# Mutations at the interface between a minibinder and the thioesterase YigI

The surface covered by the binder comprised several strands, part of a helix and neighbouring loops of YigI, a medium/long-chain acyl-CoA thioesterase from Bacillaceae. The binder was a helical miniprotein of 63 residues.

Target sequence: MQEELHKLLDEVLKTADEEEVISIRQLLNGVKRKQNNLNESIIGGIFAMDKSTVDGNFTISIPITEVTHNSLKIVHGGVTATLVDTAMGTLANMMLPEGYGAVTTNLTVHYVSPGVGEELFASASIVHKGTKTMVVEGKVTNSSGKLVAHSTGSFFIFEKK

Starting binder: SDQKQFKVHLEVALNLLKKSRAEGNKKAAKSHKKMAKRVYKNWRSKYGDSDPDLLAEAEKALQ

This is the structural model for those sequences.
Amino acid sequence: MQEELHKLLDEVLKTADEEEVISIRQLLNGVKRKQNNLNESIIGGIFAMDKSTVDGNFTISIPITEVTHNSLKIVHGGVTATLVDTAMGTLANMMLPEGYGAVTTNLTVHYVSPGVGEELFASASIVHKGTKTMVVEGKVTNSSGKLVAHSTGSFFIFEKK
Amino acid sequence: SDQKQFKVHLEVALNLLKKSRAEGNKKAAKSHKKMAKRVYKNWRSKYGDSDPDLLAEAEKALQ
């Protein structure tokens, strides 16, 4: 298994351009990030998701790189959706006591401008929290503060067993 | 690291508590205080006296 992986990497690198080499490094560093953090997902790692607070608001950022691009060299709409879903879902789960979780039941994303620049930032806020459901709002901006997407999500609250 | 993620969680909890108090939303503030207490306790259990400025802020808010 590991020998086959080394061979595959060698084959890829034989013809890789500079951007492909940088992309491979990002992917491998993403796996290493998960190895060093039990609560990290592979998707979170490979997109280099960075969780923080910005002016007191929960925020997740990603660098805009070839890993995030679509064929037009702008951030893939699915990546933007993944980012904002992660921000909303993480905030939703933070609102719950131990032994409870929340899962996405609906995600609506309105793309208002292309994902361009150096980074995307997703922020989230709770619209409604009930006993079984939450409604969360999300926004994605770029490094210049331009709105890239607006999102609403609904989440189902469940007890972990 | 795990510690960075726990720091973000505690910061979010404290900011939600602060915001709800500033808005005069007593029901939300009570709920957010309960969450902030839980997150603070988990921080102390895992990281002890790490980040004393954050801990001082948390302890003041939870009084």

All structures and changes in binding were computed predictions, and none was checked by experiment. Each round introduced one or two mutations into the best binder so far, termed the template.

## Round 1: M35I

M35I replaced a methionine in the binder's second helix, whose contacts were unknown because the starting design could not be placed reliably on the target. The model indicated a stronger interface, and the mutation was kept. I35 lay against target M95, suggesting that a stiffer, branched hydrophobic side chain suited this spot.

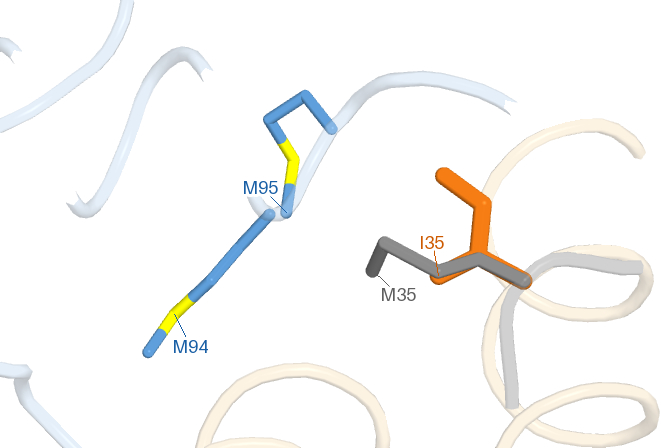
M35I beside target M94 and M95, with the old side chain in gray, the new one in orange and target residues in blue. These views use one predicted model apiece and draw its polar contacts as dashes; only those that persist from model to model count as bonds in the text.

## Round 2: H32L

H32L altered a second-helix histidine that only grazed target M95. The variant showed essentially no change in predicted affinity, and the template stood. L32 rested against M95, but this added contact alone apparently brought little benefit.

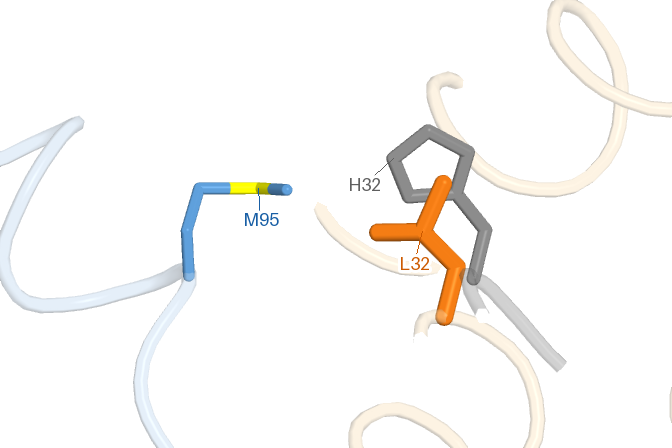
H32L beside target M95.

## Round 3: D2S/V12D

D2S/V12D changed the binder's first helix, where D2 brushed target N37 and N39 and V12 sat against target F58 and M94. Modelled with the target, the variant seemed a far weaker binder and was discarded. It had no reliable placement. Burying a carboxylate among nonpolar side chains was the likely cause, although neither mutation was tested alone.

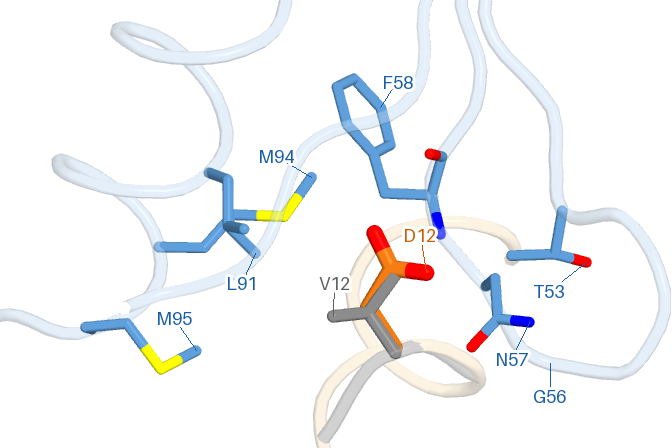
V12D laid onto the earlier design's pose, near target F58, L91, M94 and M95.

## Round 4: L16T

L16T shortened a first-helix residue that touched target M95. Predicted association was favored over that of the template, and the mutation was carried forward. T16 still met M95, while binder S31 gained a hydrogen bond to target K129 and binder I35 reached target L96 and P97. The smaller side chain may have let the second helix settle closer.

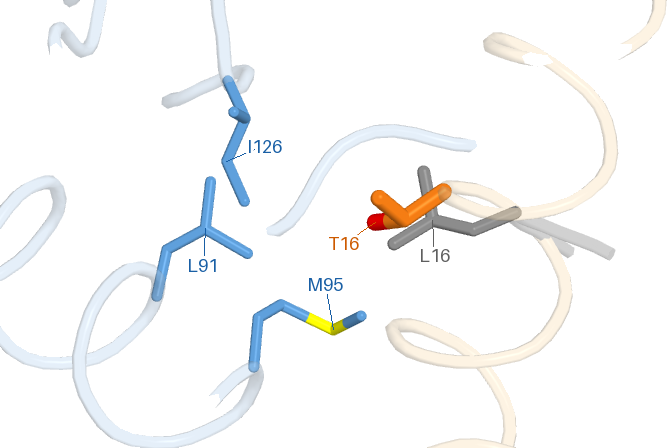
L16T with target L91, M95 and I126.

## Round 5: H9M/N15T

H9M/N15T replaced first-helix residues that contacted target M94 and G56, respectively, each with a hydrogen bond to the backbone. Computed affinity was greatly reduced, and the pair was dropped. No dependable binding mode remained, possibly because those bonds were disrupted, but the two effects could not be separated.

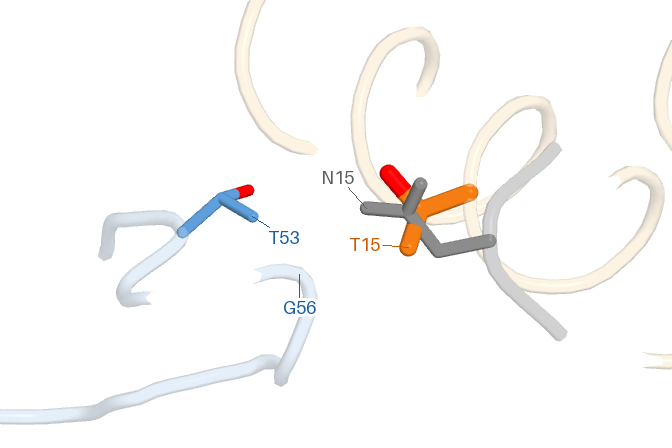
N15T with target T53 and G56.

## Round 6: R38I

R38I removed a second-helix arginine that leaned on target P97. In the prediction, the variant looked a worse binder than the template and was set aside. I38 made no consistent target contact, probably because it lacked the reach of arginine.

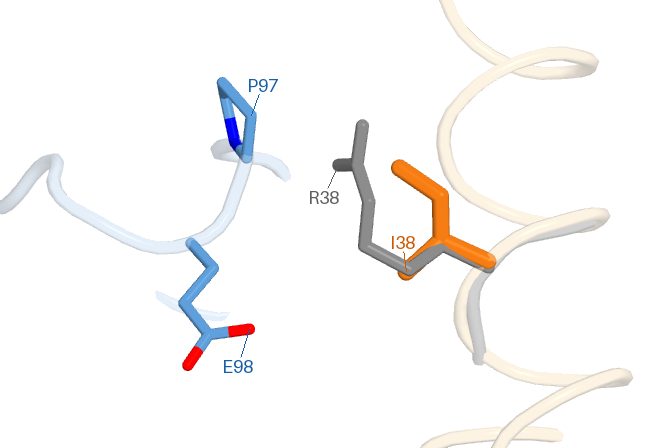
R38I with target P97 and E98.

## Round 7: H9K

H9K exchanged the histidine that lay against target M94 and hydrogen-bonded to its backbone. The model reported a weaker interface, so H9 stayed. K9 merely skimmed M94, and binder I35 lost target P97. A flexible lysine apparently could not reproduce the ring's combination of packing and directed hydrogen bonding.

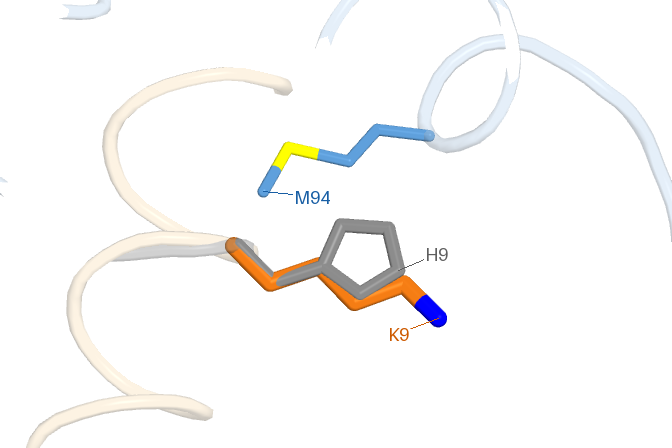
H9K beside target M94.

## Round 8: I35E

I35E introduced a charge where isoleucine touched target M95, L96 and P97. The result was a loss in predicted affinity, and the mutation was rejected. E35 retained only M95, while binder S31 lost its bond to target K129 and binder H32 its packing against M95. This nonpolar patch probably offered little compensation for stripping water from a carboxylate.

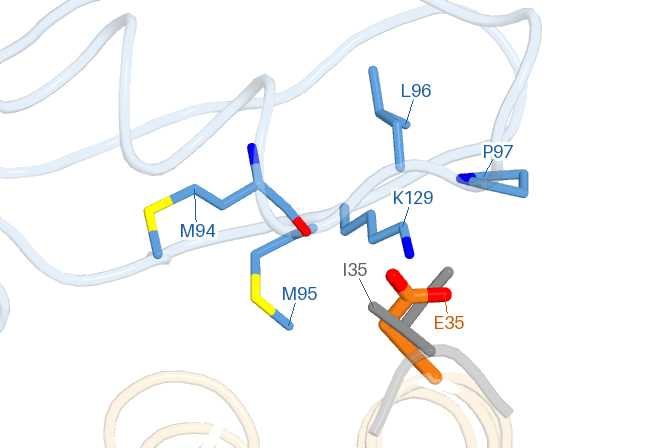
I35E with target M95, L96, P97 and K129.

## Round 9: E11D

E11D shortened a first-helix glutamate that hydrogen-bonded to target T53. The modelled variant seemed about equal as a binder, and E11 was retained. D11 lost the bond and scarcely reached T53, which implied that the bond contributed little.

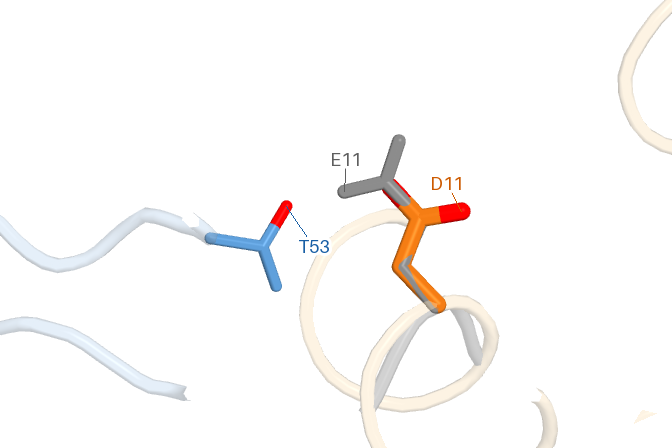
E11D beside target T53.

## Round 10: V8T

V8T put a hydroxyl in place of a methyl on a first-helix residue contacting target S52 and F58. Computed association was disfavored relative to the template, which was kept. T8 met the same residues, but the contacts of binder S31 with target K129 and binder H32 with target M95 were lost. Since size hardly changed, polarity beside the aromatic ring was the likely penalty.

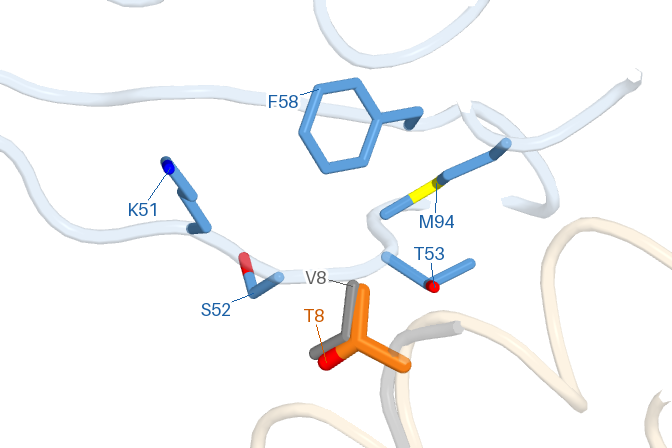
V8T with target K51, S52 and F58.

## Round 11: H32F

H32F placed a larger, nonpolar ring where histidine now rested against target M95. Predicted affinity improved, and the variant became the template. F32 spanned target M95, I126 and K129, and binder A13 gained contact with M95, although binder S31 lost its bond to K129. Phenylalanine seemed to cover surface that leucine had not reached in round 2.

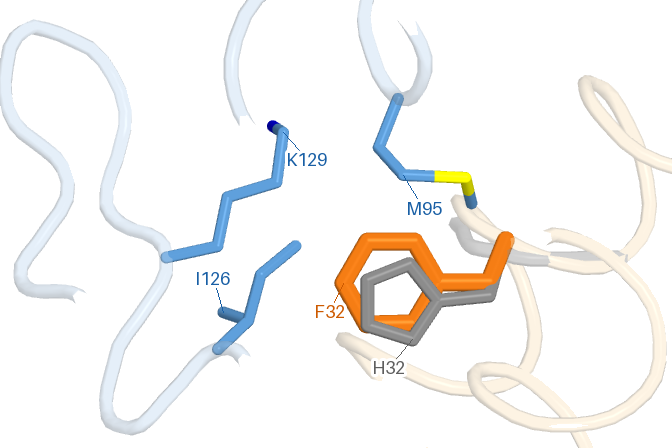
H32F with target M95, I126 and K129.

## Round 12: N15E

N15E replaced the asparagine that touched target G56 and hydrogen-bonded to its backbone. In the model, the variant looked neither better nor worse than the template and was not adopted. E15 stayed against G56 without the bond, which therefore appeared dispensable. This pointed toward H9M as a cause in round 5, without proving it.

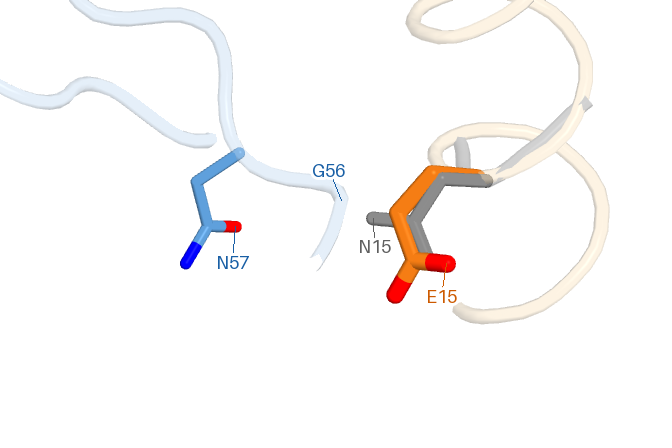
N15E with target G56 and N57.

## Round 13: F32Y/I35K

F32Y/I35K added a hydroxyl to the ring contacting target M95, I126 and K129, and a charge at the position contacting target M95, L96 and P97. The model indicated a much weaker interface, and both mutations were discarded. The binder could no longer be positioned with confidence. As with I35E, charge probably suited the patch poorly, although tyrosine may also have contributed.

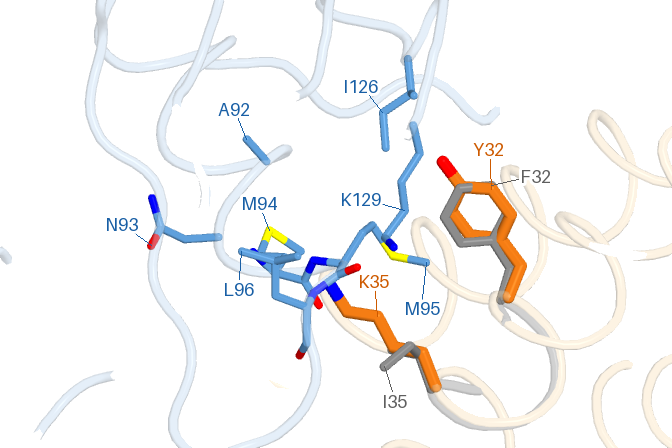
F32Y/I35K laid onto the earlier design's pose, near target M95, L96, I126 and K129.

## Round 14: A13G/F32I

A13G/F32I trimmed two residues that met target M95, of which F32 also reached target I126 and K129. The pair brought a loss in computed affinity and was not kept. G13 had only marginal contact with M95, and I32 touched M95 alone. Binder S31 regained its bond to K129, but binder R38 lost one to the backbone of target L96. Reduced packing or the helix-loosening tendency of glycine could have been responsible.

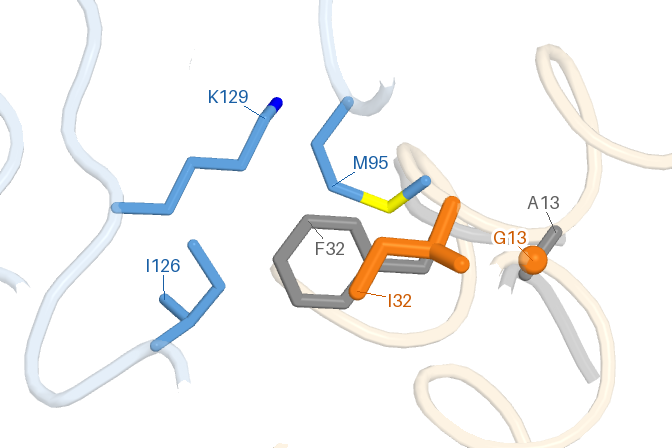
A13G/F32I with target M95, I126 and K129.

## Round 15: E11L/A13W

E11L/A13W replaced the glutamate bonded to target T53 and the alanine adjoining target M95. The modelled variant seemed a far weaker binder and was rejected. No reliable complex emerged. Because losing the T53 bond had been tolerated in round 9, crowding by tryptophan was the more plausible cause, though it was not isolated.

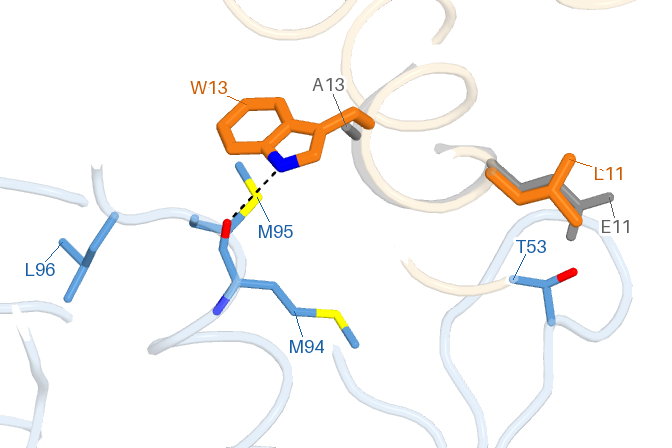
E11L/A13W with target T53, M94, M95 and L96.

## Round 16: F32V

F32V substituted a small branched side chain for the ring spanning target M95, I126 and K129. Predicted association was disfavored relative to the template, so F32 remained. V32 reached only M95, and binder A13, K19 and I35 lost their respective contacts with target M95, N57 and P97. The ring thus seemed to help seat both helices.

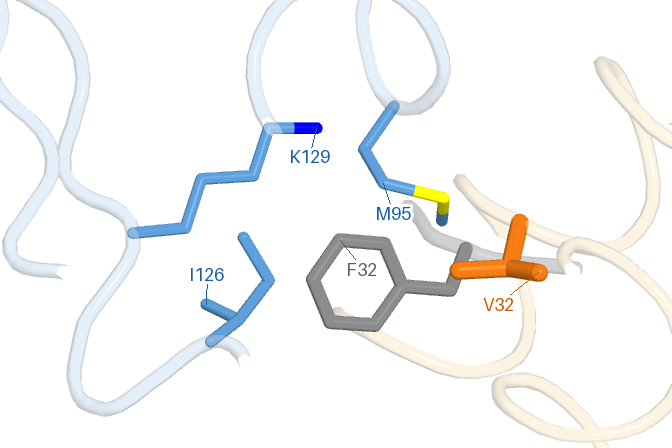
F32V with target M95, I126 and K129.

## Round 17: V8I/S31D

V8I/S31D enlarged the valine against target S52 and F58 and placed an acid where a second-helix serine now only grazed target K129. Computed affinity improved, and both mutations entered the template. I8 additionally reached target K51, and D31 formed a salt bridge with K129. Broader packing, charge pairing or both could have produced the gain.

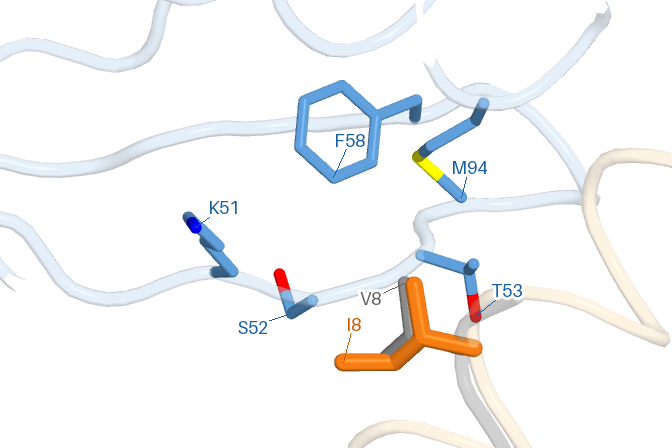
V8I with target K51, S52 and F58.

## Round 18: H9L

H9L put a nonpolar side chain in place of the histidine that touched target M94 and bonded to its backbone. The variant looked a worse binder in the prediction and was dropped. L9 preserved the packing but not the bond, while binder I35 lost target P97 and binder R38 its bond to target L96. Packing alone was apparently insufficient here.

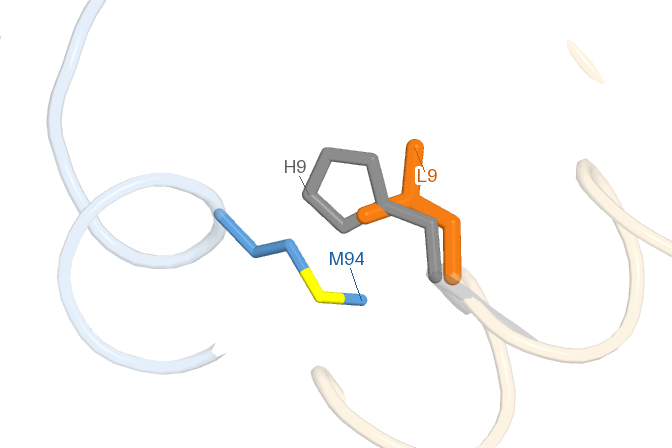
H9L beside target M94.

## Round 19: V12A

V12A shrank the valine lying against target F58 and M94. The model left the interface about as strong as before, and the template was unchanged. A12 made only glancing contacts with target T53, G56, F58, L91, M94 and M95. The contacts did not explain why the lost packing cost so little.

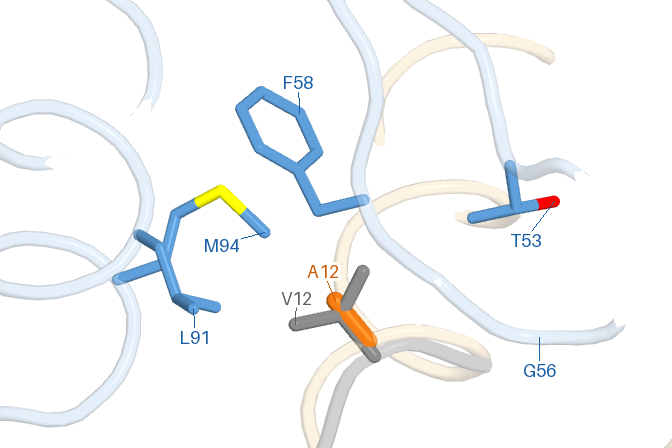
V12A with target T53, G56, F58, L91 and M94.

## The combined design: V8I/L16T/S31D/H32F/M35I

The best design was the template from round 17. It had a confidently modelled interface and was predicted to bind far better than the starting binder.

Final binder: SDQKQFKIHLEVALNTLKKSRAEGNKKAAKDFKKIAKRVYKNWRSKYGDSDPDLLAEAEKALQ

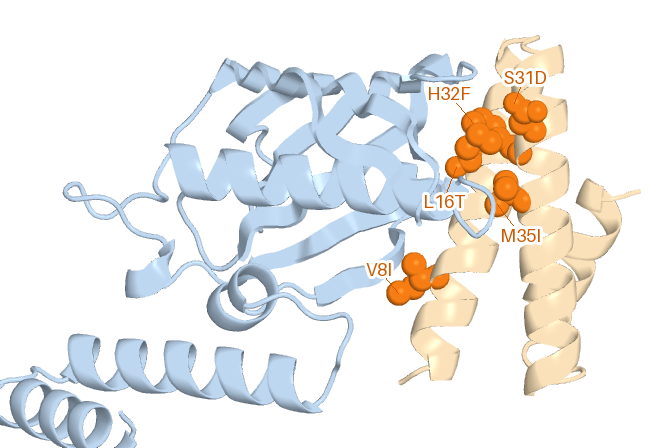
The final complex, with the target in pale blue, the binder in pale orange and side chains differing from the start as orange spheres.

## What the predictions favored

The predictions favored a binder that surrounded target M95 with largely nonpolar contacts. On the binder's second helix, this meant phenylalanine at position 32, extending to target I126 and K129, and isoleucine at 35, extending to target L96 and P97. A long arginine at 38 also met P97 and bonded to the L96 backbone. On the first helix, threonine was preferred to leucine at 16, and histidine at 9 supplied both packing and a backbone hydrogen bond at target M94. Isoleucine at 8, beside target F58, and aspartate at 31, opposite target K129, were favored as a pair.

Binder E11 and N15 each tolerated a substitution that removed a hydrogen bond, and V12 tolerated alanine. Binder K4 formed a salt bridge with target D50, and binder K19 a hydrogen bond with target N57, but neither was mutated.

The predictions argued against a polar threonine at binder position 8, lysine or leucine at 9, a small aliphatic residue at 32, charge at 35 and a short branched residue at 38. Charge at 12 and glycine or tryptophan at 13 also appeared unfavorable, although that evidence came only from paired mutations.